# A nanobody at the surface of a Janthinobacterium HNH endonuclease

The surface this nanobody covers on its target, an HNH endonuclease from Janthinobacterium, is a helical face flanked by loops. It mixes charged side chains, nonpolar patches and exposed backbone.

Target sequence: MKNDASTRQPASQAPARLSKGDFVTALRKQLQDEGKAGKSSVDVRAATLHTDVGVYPARGHSMPTCCTVMYEEMQPGDEILLTPSGGKGPTLLVRYKLPR

Starting nanobody: QVQLVESGGGLVQAGGSLRLSCAASGFTSNIVMMAWYRQAPGKQRELVAAIFSNGVTLYADFVKGRFTISRGNAKNTVYLQMNSLSVEDTAVYYCATDAFDDRGDEIDYWGQGTQVTVSS

Predicted starting complex, target first:
């Protein structure tokens, strides 16, 4: 369990809202790690990325920010496999080509 | 101060075309996404199309290839080319932007809307 605790801080004593930087850091790390493992692509779901970054019951909902980061980090060759009806939502699924 | 100015709405016959424009000004941070939403009477506001700063575009399923979102050469300008319009496209169309403040929090901004009316 110690490695899991060191990858992401547990929730702080005060509720904190997740920021763009938190999602950027987590997404890029996942893409780098999967690329180093030799994978040619990785499918990332917004609900999963949000959960991986959020380590506490959130006071507010950061799903729109999570989705925005997922879209903004796309490059040519990446694919949107599933778009939520409102454009941002937990079902967003993006395939990122690797390496980046 | 932040300002979004829409233009290009109006009355058009079914099968016709309109081009909406939105100019954003007064932003001190990077605009990440510019988008068009629409709201018909008695319905919830829904995404029509969006374009991100990296060029990624999104379209709602109901667009079915009829609309194209694009950025203008001028920074913070977006267009929506609407072709093959039908009565079901009648709505107020809103320009919206997402930006991030210096804390990394997402902030939404909205225009006043422009009416599109498609007659049969």
């Amino acid at each position: 369990m110690k490695n899991d605790a060191s990858t992401r801080q547990p929730a702080s004593q005060a509720p904190a809202r997740l920021s763009k930087g938190d999602f950027v850091t987590a997404l890029r790390k996942q893409l780098q790690d999967e690329g180093k493992a030799g994978k040619s692509s990785v499918d990332v779901r917004a609900a999963t990325l949000h959960t991986d970054v959020g380590v506490y019951p959130a006071r507010g909902h950061s799903m729109p920010t999570c989705c925005t980061v997922m879209y903004e980090e796309m490059q040519p060759g990446d694919e949107i496999l599933l778009t939520p009806s409102g454009g941002k939502g937990p079902t967003l699924l993006v395939r990122y080509k690797l390496p980046r | 101060q932040v300002q979004l100015v829409e233009s290009g709405g109006g009355l058009v016959q079914a099968g016709g075309s309109l081009r909406l424009s939105c100019a954003a000004s007064g932003f001190t941070s990077n605009i990440v996404m510019m988008a068009w939403y629409r709201q018909a009477p008695g319905k919830q506001r829904e995404l029509v199309a969006a374009i991100f700063s990296n060029g990624v575009t999104l379209y709602a399923d109901f667009v079915k290839g009829r609309f194209t979102i694009s950025r203008g050469n001028a920074k913070n300008t977006v267009y929506l080319q609407m072709n093959s319009l039908s009565v079901e496209d009648t709505a107020v169309y809103y320009c919206a932007t997402d930006a991030f403040d210096d804390r990394g929090d997402e902030i939404d901004y909205w225009g006043q809307g422009t009416q599109v009316t498609v007659s049969s």

Residues are numbered sequentially along each chain, not by an antibody scheme. The structures are computed, and every statement about binding is a prediction drawn from a modelled interface, not a measurement. Each design adds one mutation to the running best and is compared with it.

## The target's N-terminal region and Y71

With D105Y in CDR3, the nanobody outperforms the starting design in silico. The aspartate only grazes target loop residues R17, L18 and S19, whereas the tyrosine lies against them. A broad ring probably covers this stretch better than a short, strongly hydrated carboxylate. Y105 is carried forward.

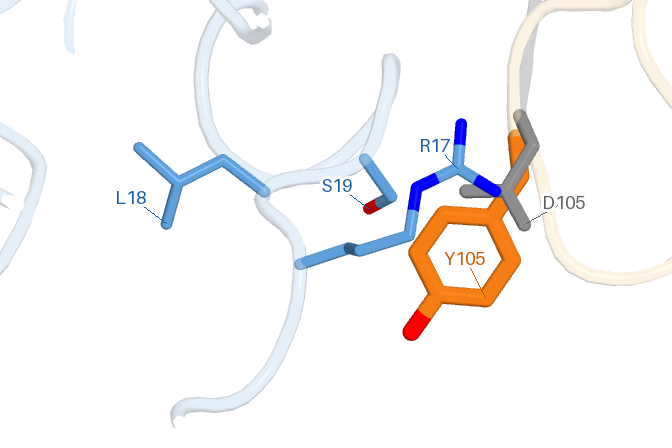
D105Y beside target R17, L18 and S19, with the old side chain in gray, the new one in orange and target residues in blue. These views use one predicted model apiece and draw its polar contacts as dashes; the discussion ignores those that don't recur across predictions.

L58F, in CDR2, is expected to give a far weaker binder. Leucine rests against target Y71, but with phenylalanine the nanobody can no longer be placed reliably on the target. The rigid ring may be too large for the site, although there are no trustworthy new contacts to confirm this.

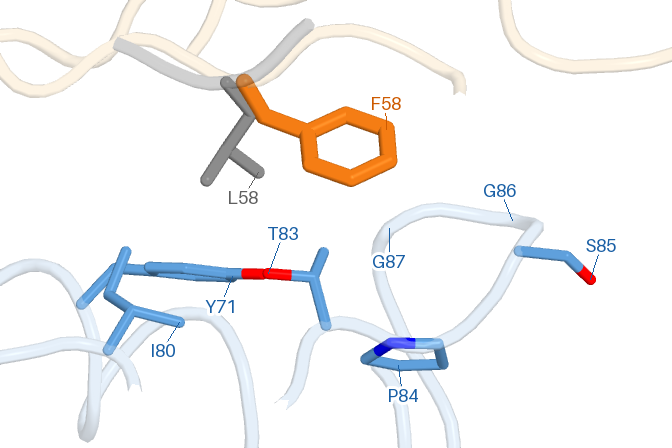
L58F with target Y71, I80 and the loop from T83 to G87.

The modelled interface deteriorates with Y105N. Asparagine just brushes target R17 and L18 and loses S19. It resembles the original aspartate without the charge, which suggests that tyrosine contributes by covering the loop and not merely by being neutral.

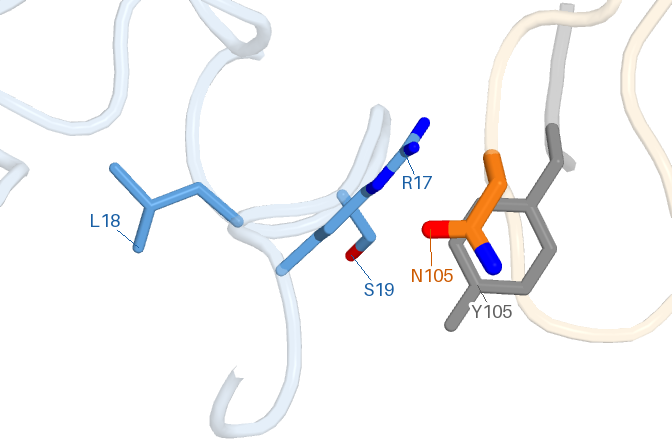
Y105N next to target R17, L18 and S19.

The neighbouring CDR3 mutation G104A underperforms in silico. The backbone hydrogen bond to the main chain of target K20 survives, while binder F100 loses its packing against target T65 and binder E106 settles against target T68. Even a methyl group may disturb a loop shape that glycine adopts easily.

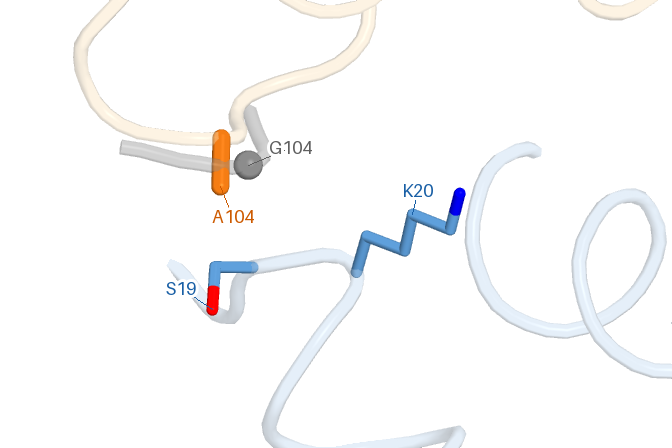
G104A near target S19 and K20.

Back in CDR2, L58M makes the modelled interface deteriorate sharply. Where leucine meets target Y71, methionine leaves the whole docking arrangement uncertain. Since methionine is also nonpolar, hydrophobicity alone seems insufficient here, and its longer, unbranched shape may be the difficulty.

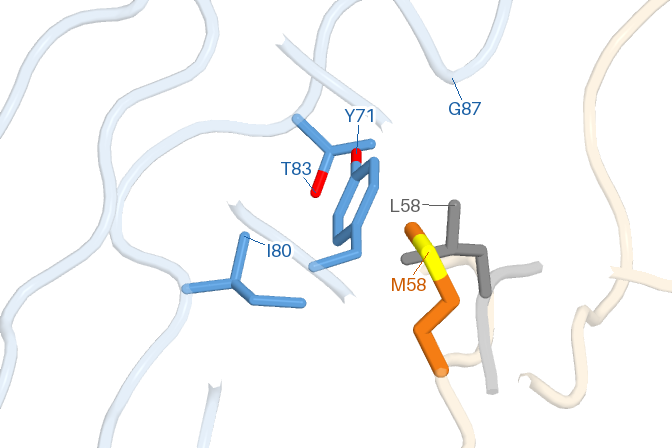
L58M among target Y71, I80, T83 and G87.

L58Y underperforms in silico by a wide margin. Leucine's contact with target Y71 again gives way to a complex too uncertain to interpret. As with phenylalanine, an aromatic ring plausibly needs more room than the site offers, and the running best keeps its leucine.

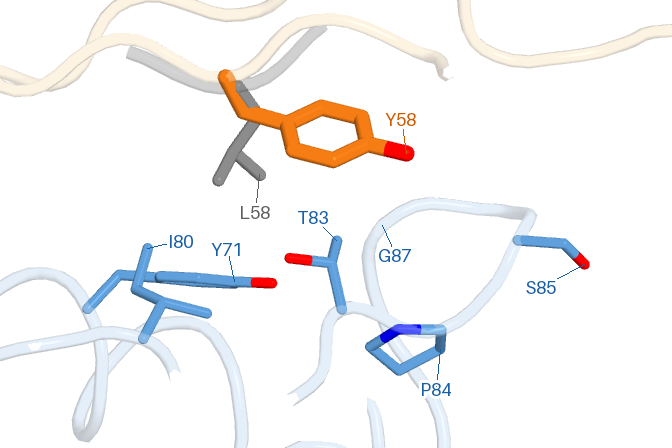
L58Y laid onto the earlier design's pose, with target Y71, I80, T83, P84, S85 and G87.

## The end of the target helix

The CDR2 mutation N54R yields a design expected to be a weaker binder. Asparagine hydrogen-bonds to the backbone of target Y71, E72 and M74, where the helix runs into a loop. Arginine still lies against E72 but keeps only the bond to that residue's backbone, and added packing between binder E106 and target T68 does not compensate. Helix ends expose unpaired backbone groups, which a compact amide appears better placed to satisfy.

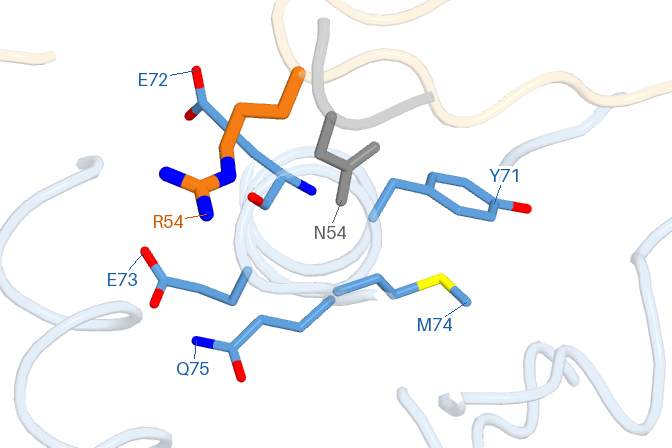
N54R alongside target residues Y71 to Q75.

N54I also underperforms the running best in silico. Isoleucine leans on target E72 and M74, but its hydrocarbon side chain cannot form asparagine's hydrogen bonds. Both substitutions point to those bonds as the value of N54, which stays.

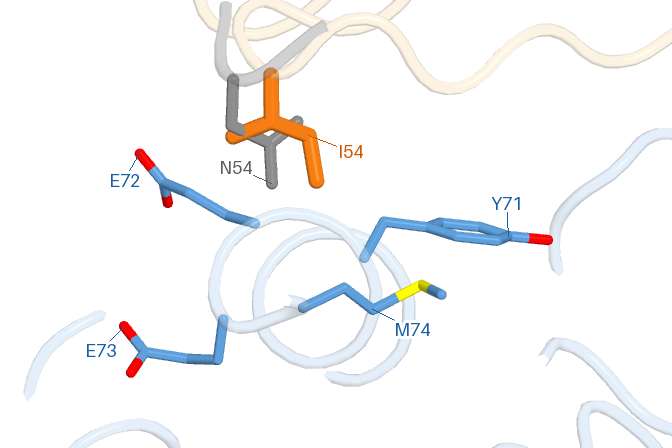
N54I with target Y71, E72, E73 and M74.

## The flanking loops and the ring of Y71

Y105I in CDR3 leaves the modelled interface about as good as before. Isoleucine stays against target R17 and S19, though it gives up tyrosine's packing with L18. Nonpolar bulk can apparently do this job without an aromatic ring. With no gain, Y105 remains.

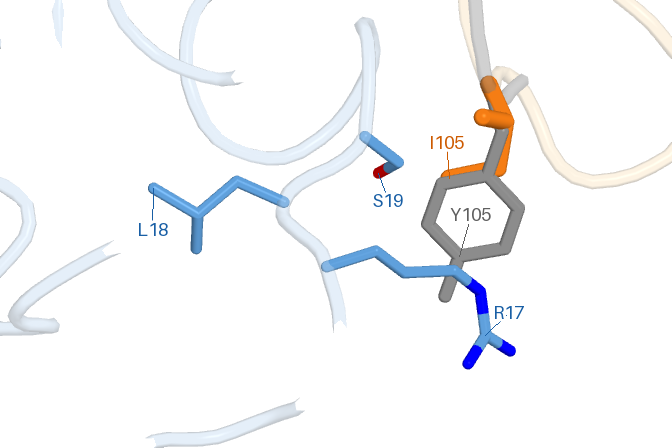
Y105I beside target R17, L18 and S19.

Elsewhere in CDR3, D98Y performs on a par with the running best in silico. The salt bridge to target K88 dwindles to a glancing contact, and binder E106 loses a hydrogen bond to target T65. That so little changes suggests the bridge has little net value. The mutation is not kept.

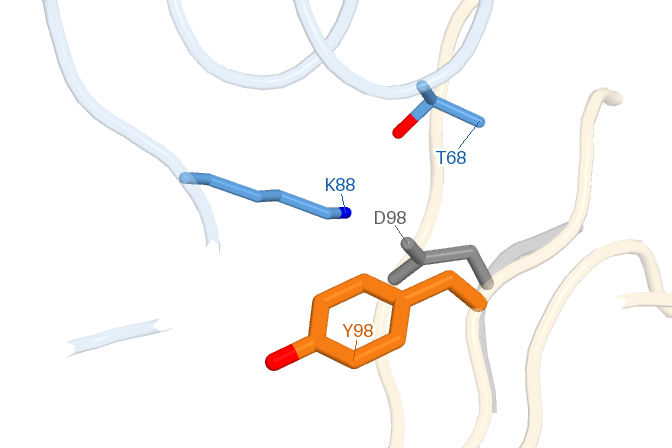
D98Y with target T68 and K88.

A weaker binder is expected from Y105R. Despite its length, arginine only skims target R17 and L18, where tyrosine covers them along with S19. Size alone seems not to suffice, and a positive charge near R17 may be a further handicap.

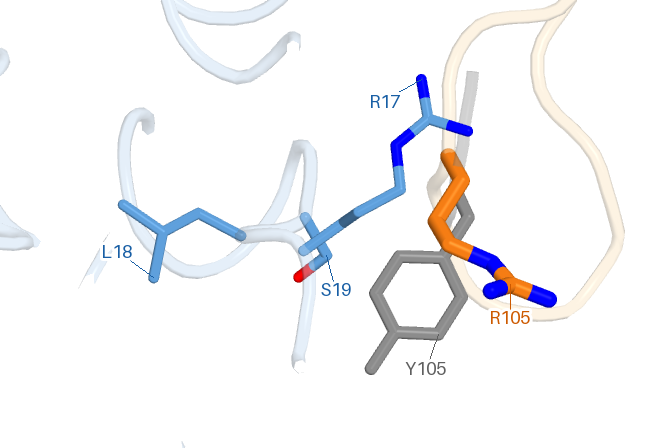
Y105R near target R17, L18 and S19.

The modelled interface improves with L58I in CDR2. Isoleucine sits against target Y71 just as leucine does, so the contacts do not explain the gain. Moving the branch nearer the backbone at constant volume may give a closer fit, consistent with the poor showing of longer and larger side chains. I58 joins Y105 in the running best.

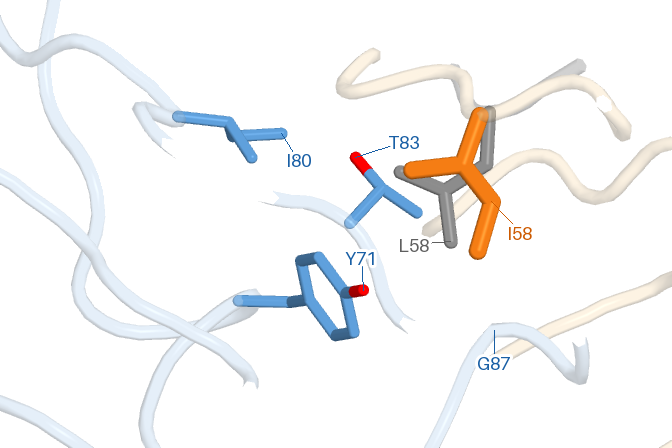
L58I among target Y71, I80, T83 and G87.

## The helical face, K20 and K88

V32S, in CDR1, outperforms the running best in silico. Valine presses against target T68 and E72, whereas serine hydrogen-bonds to E72, and binder S53 gains a bond to the same glutamate. A small hydroxyl is probably a better neighbour for a carboxylate than valine's methyl groups are. The mutation is carried forward, although binder E106 loses its hydrogen bond to target T68.

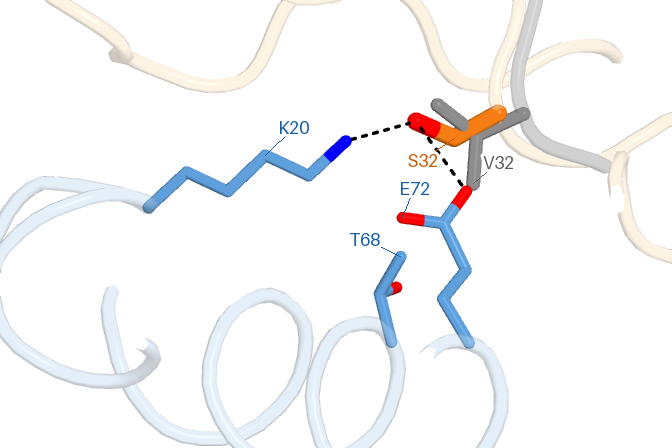
V32S with target K20, T68 and E72.

With G104L in CDR3, the modelled interface deteriorates. The main-chain hydrogen bond to target K20 persists, but the nanobody shifts on the target. Taken with the alanine design, this suggests that a side chain here costs space or backbone freedom even when the bond is intact.

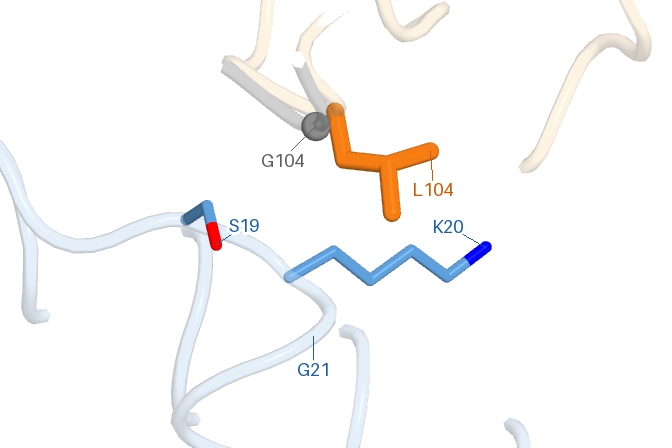
G104L beside target S19, K20 and G21.

The CDR1 mutation M33D is expected to leave binding strength about unchanged. Methionine's packing against target K88 becomes a salt bridge. The new attraction may simply balance the lost packing and the cost of stripping water from the charges. M33 is retained.

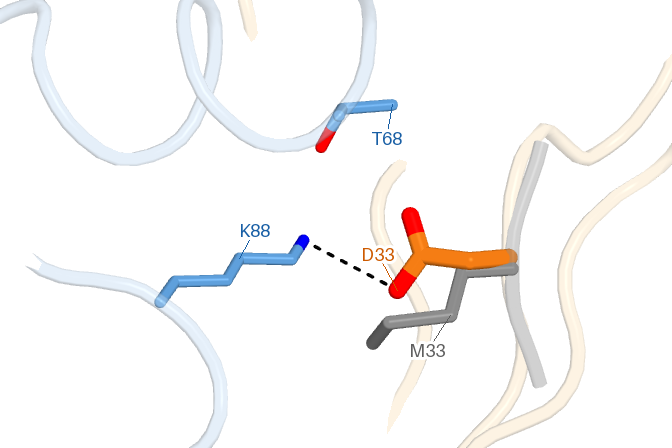
M33D near target T68 and K88.

F100W, in CDR3, is expected to make a stronger binder. Tryptophan keeps phenylalanine's contacts with target K20, T65 and T68, extends to V69 and E72, and hydrogen-bonds to E72. The larger ring, with its NH donor, seems well matched to a helical face bearing a glutamate.

Nearby contacts rearrange as well. Binder I58 reaches target T83, binder F52 loses its packing with target T68, and binder E106 trades its hydrogen bonds with target T65 for bonding and packing with T68. W100 enters the running best.

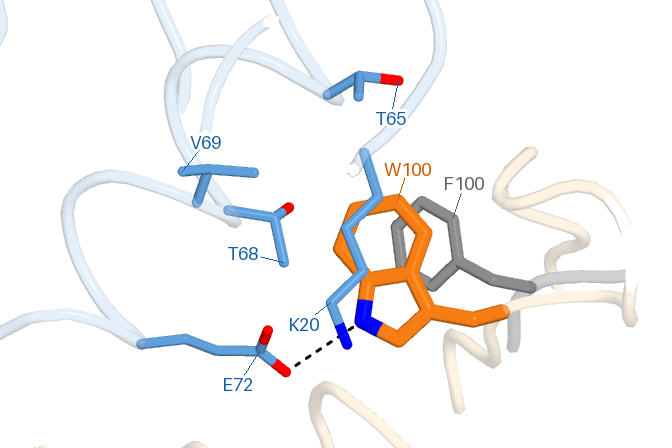
F100W with target K20, T65, T68, V69 and E72.

The design carrying F52M in CDR2 underperforms in silico. Methionine still meets target Y71, but binder S53 loses its hydrogen bond to target E72, and binder N54 and I58 lose their packing with target E72 and T83 respectively. The rigid phenyl ring may brace this part of CDR2 in a way that a flexible chain cannot, and F52 stays.

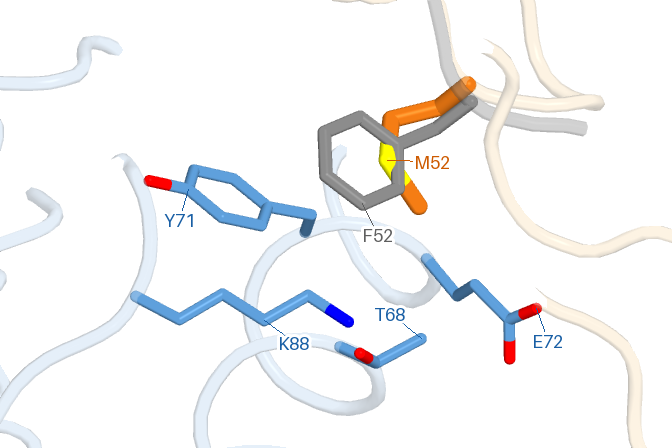
F52M among target T68, Y71, E72 and K88.

With D98S in CDR3, the modelled interface improves, and the mutation is kept. Serine gives up the salt bridge and makes only faint contact with target K88, so the contacts alone do not account for the result. Binder E106 also pairs with that lysine, and another carboxylate may cost more to desolvate than it returns. Tyrosine removed the same charge without benefit, so small size may matter too, though that design had a different background.

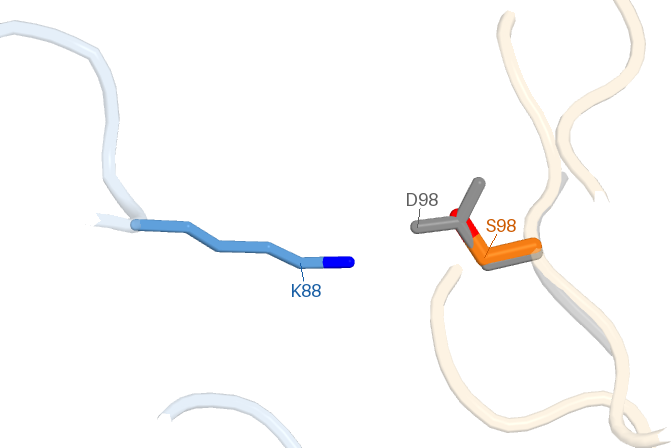
D98S next to target K88.

## The interface as a whole

The overall best design carries V32S, L58I, D98S, F100W and D105Y. It far outperforms the starting nanobody in silico, and its interface is predicted with confidence.

Final sequence: QVQLVESGGGLVQAGGSLRLSCAASGFTSNISMMAWYRQAPGKQRELVAAIFSNGVTIYADFVKGRFTISRGNAKNTVYLQMNSLSVEDTAVYYCATSAWDDRGYEIDYWGQGTQVTVSS

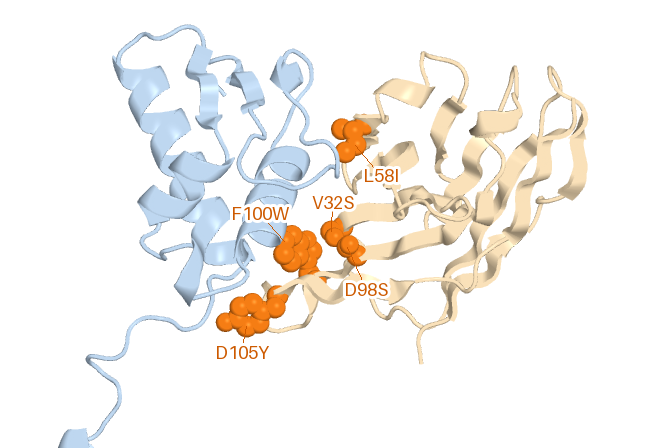
The whole final complex, with the target in pale blue, the binder in pale orange and the side chains that differ from the start as orange spheres.

In CDR3, the predictions favor a large aromatic hydrogen-bond donor, W100, across the target helix, and a bulky, uncharged residue at 105 over target R17 to S19. Tyrosine there also bonds to the R17 backbone in the final model, though isoleucine does about as well when tried. Glycine is preferred at 104 beside target K20. Binder E106, never varied, links target T68 and K88, while position 98 does best as a small, neutral serine.

In CDR1 and CDR2, the predictions favor small polar residues near target E72, namely serine at 32 and the unchanged S53, with N54 bonding to the backbone at the helix end. Against target Y71, they favor a phenyl ring at 52 and a compact, branched aliphatic residue at 58, preferably isoleucine.

They weigh most heavily against aromatic residues or methionine at binder position 58. They also disfavor a side chain at 104, short polar or charged residues at 105, methionine at 52, and replacements that sacrifice the hydrogen bonds of N54. Extra salt bridges to target K88 bring no predicted advantage, so fit and well-placed hydrogen bonds appear to count for more on this surface than added charge pairs.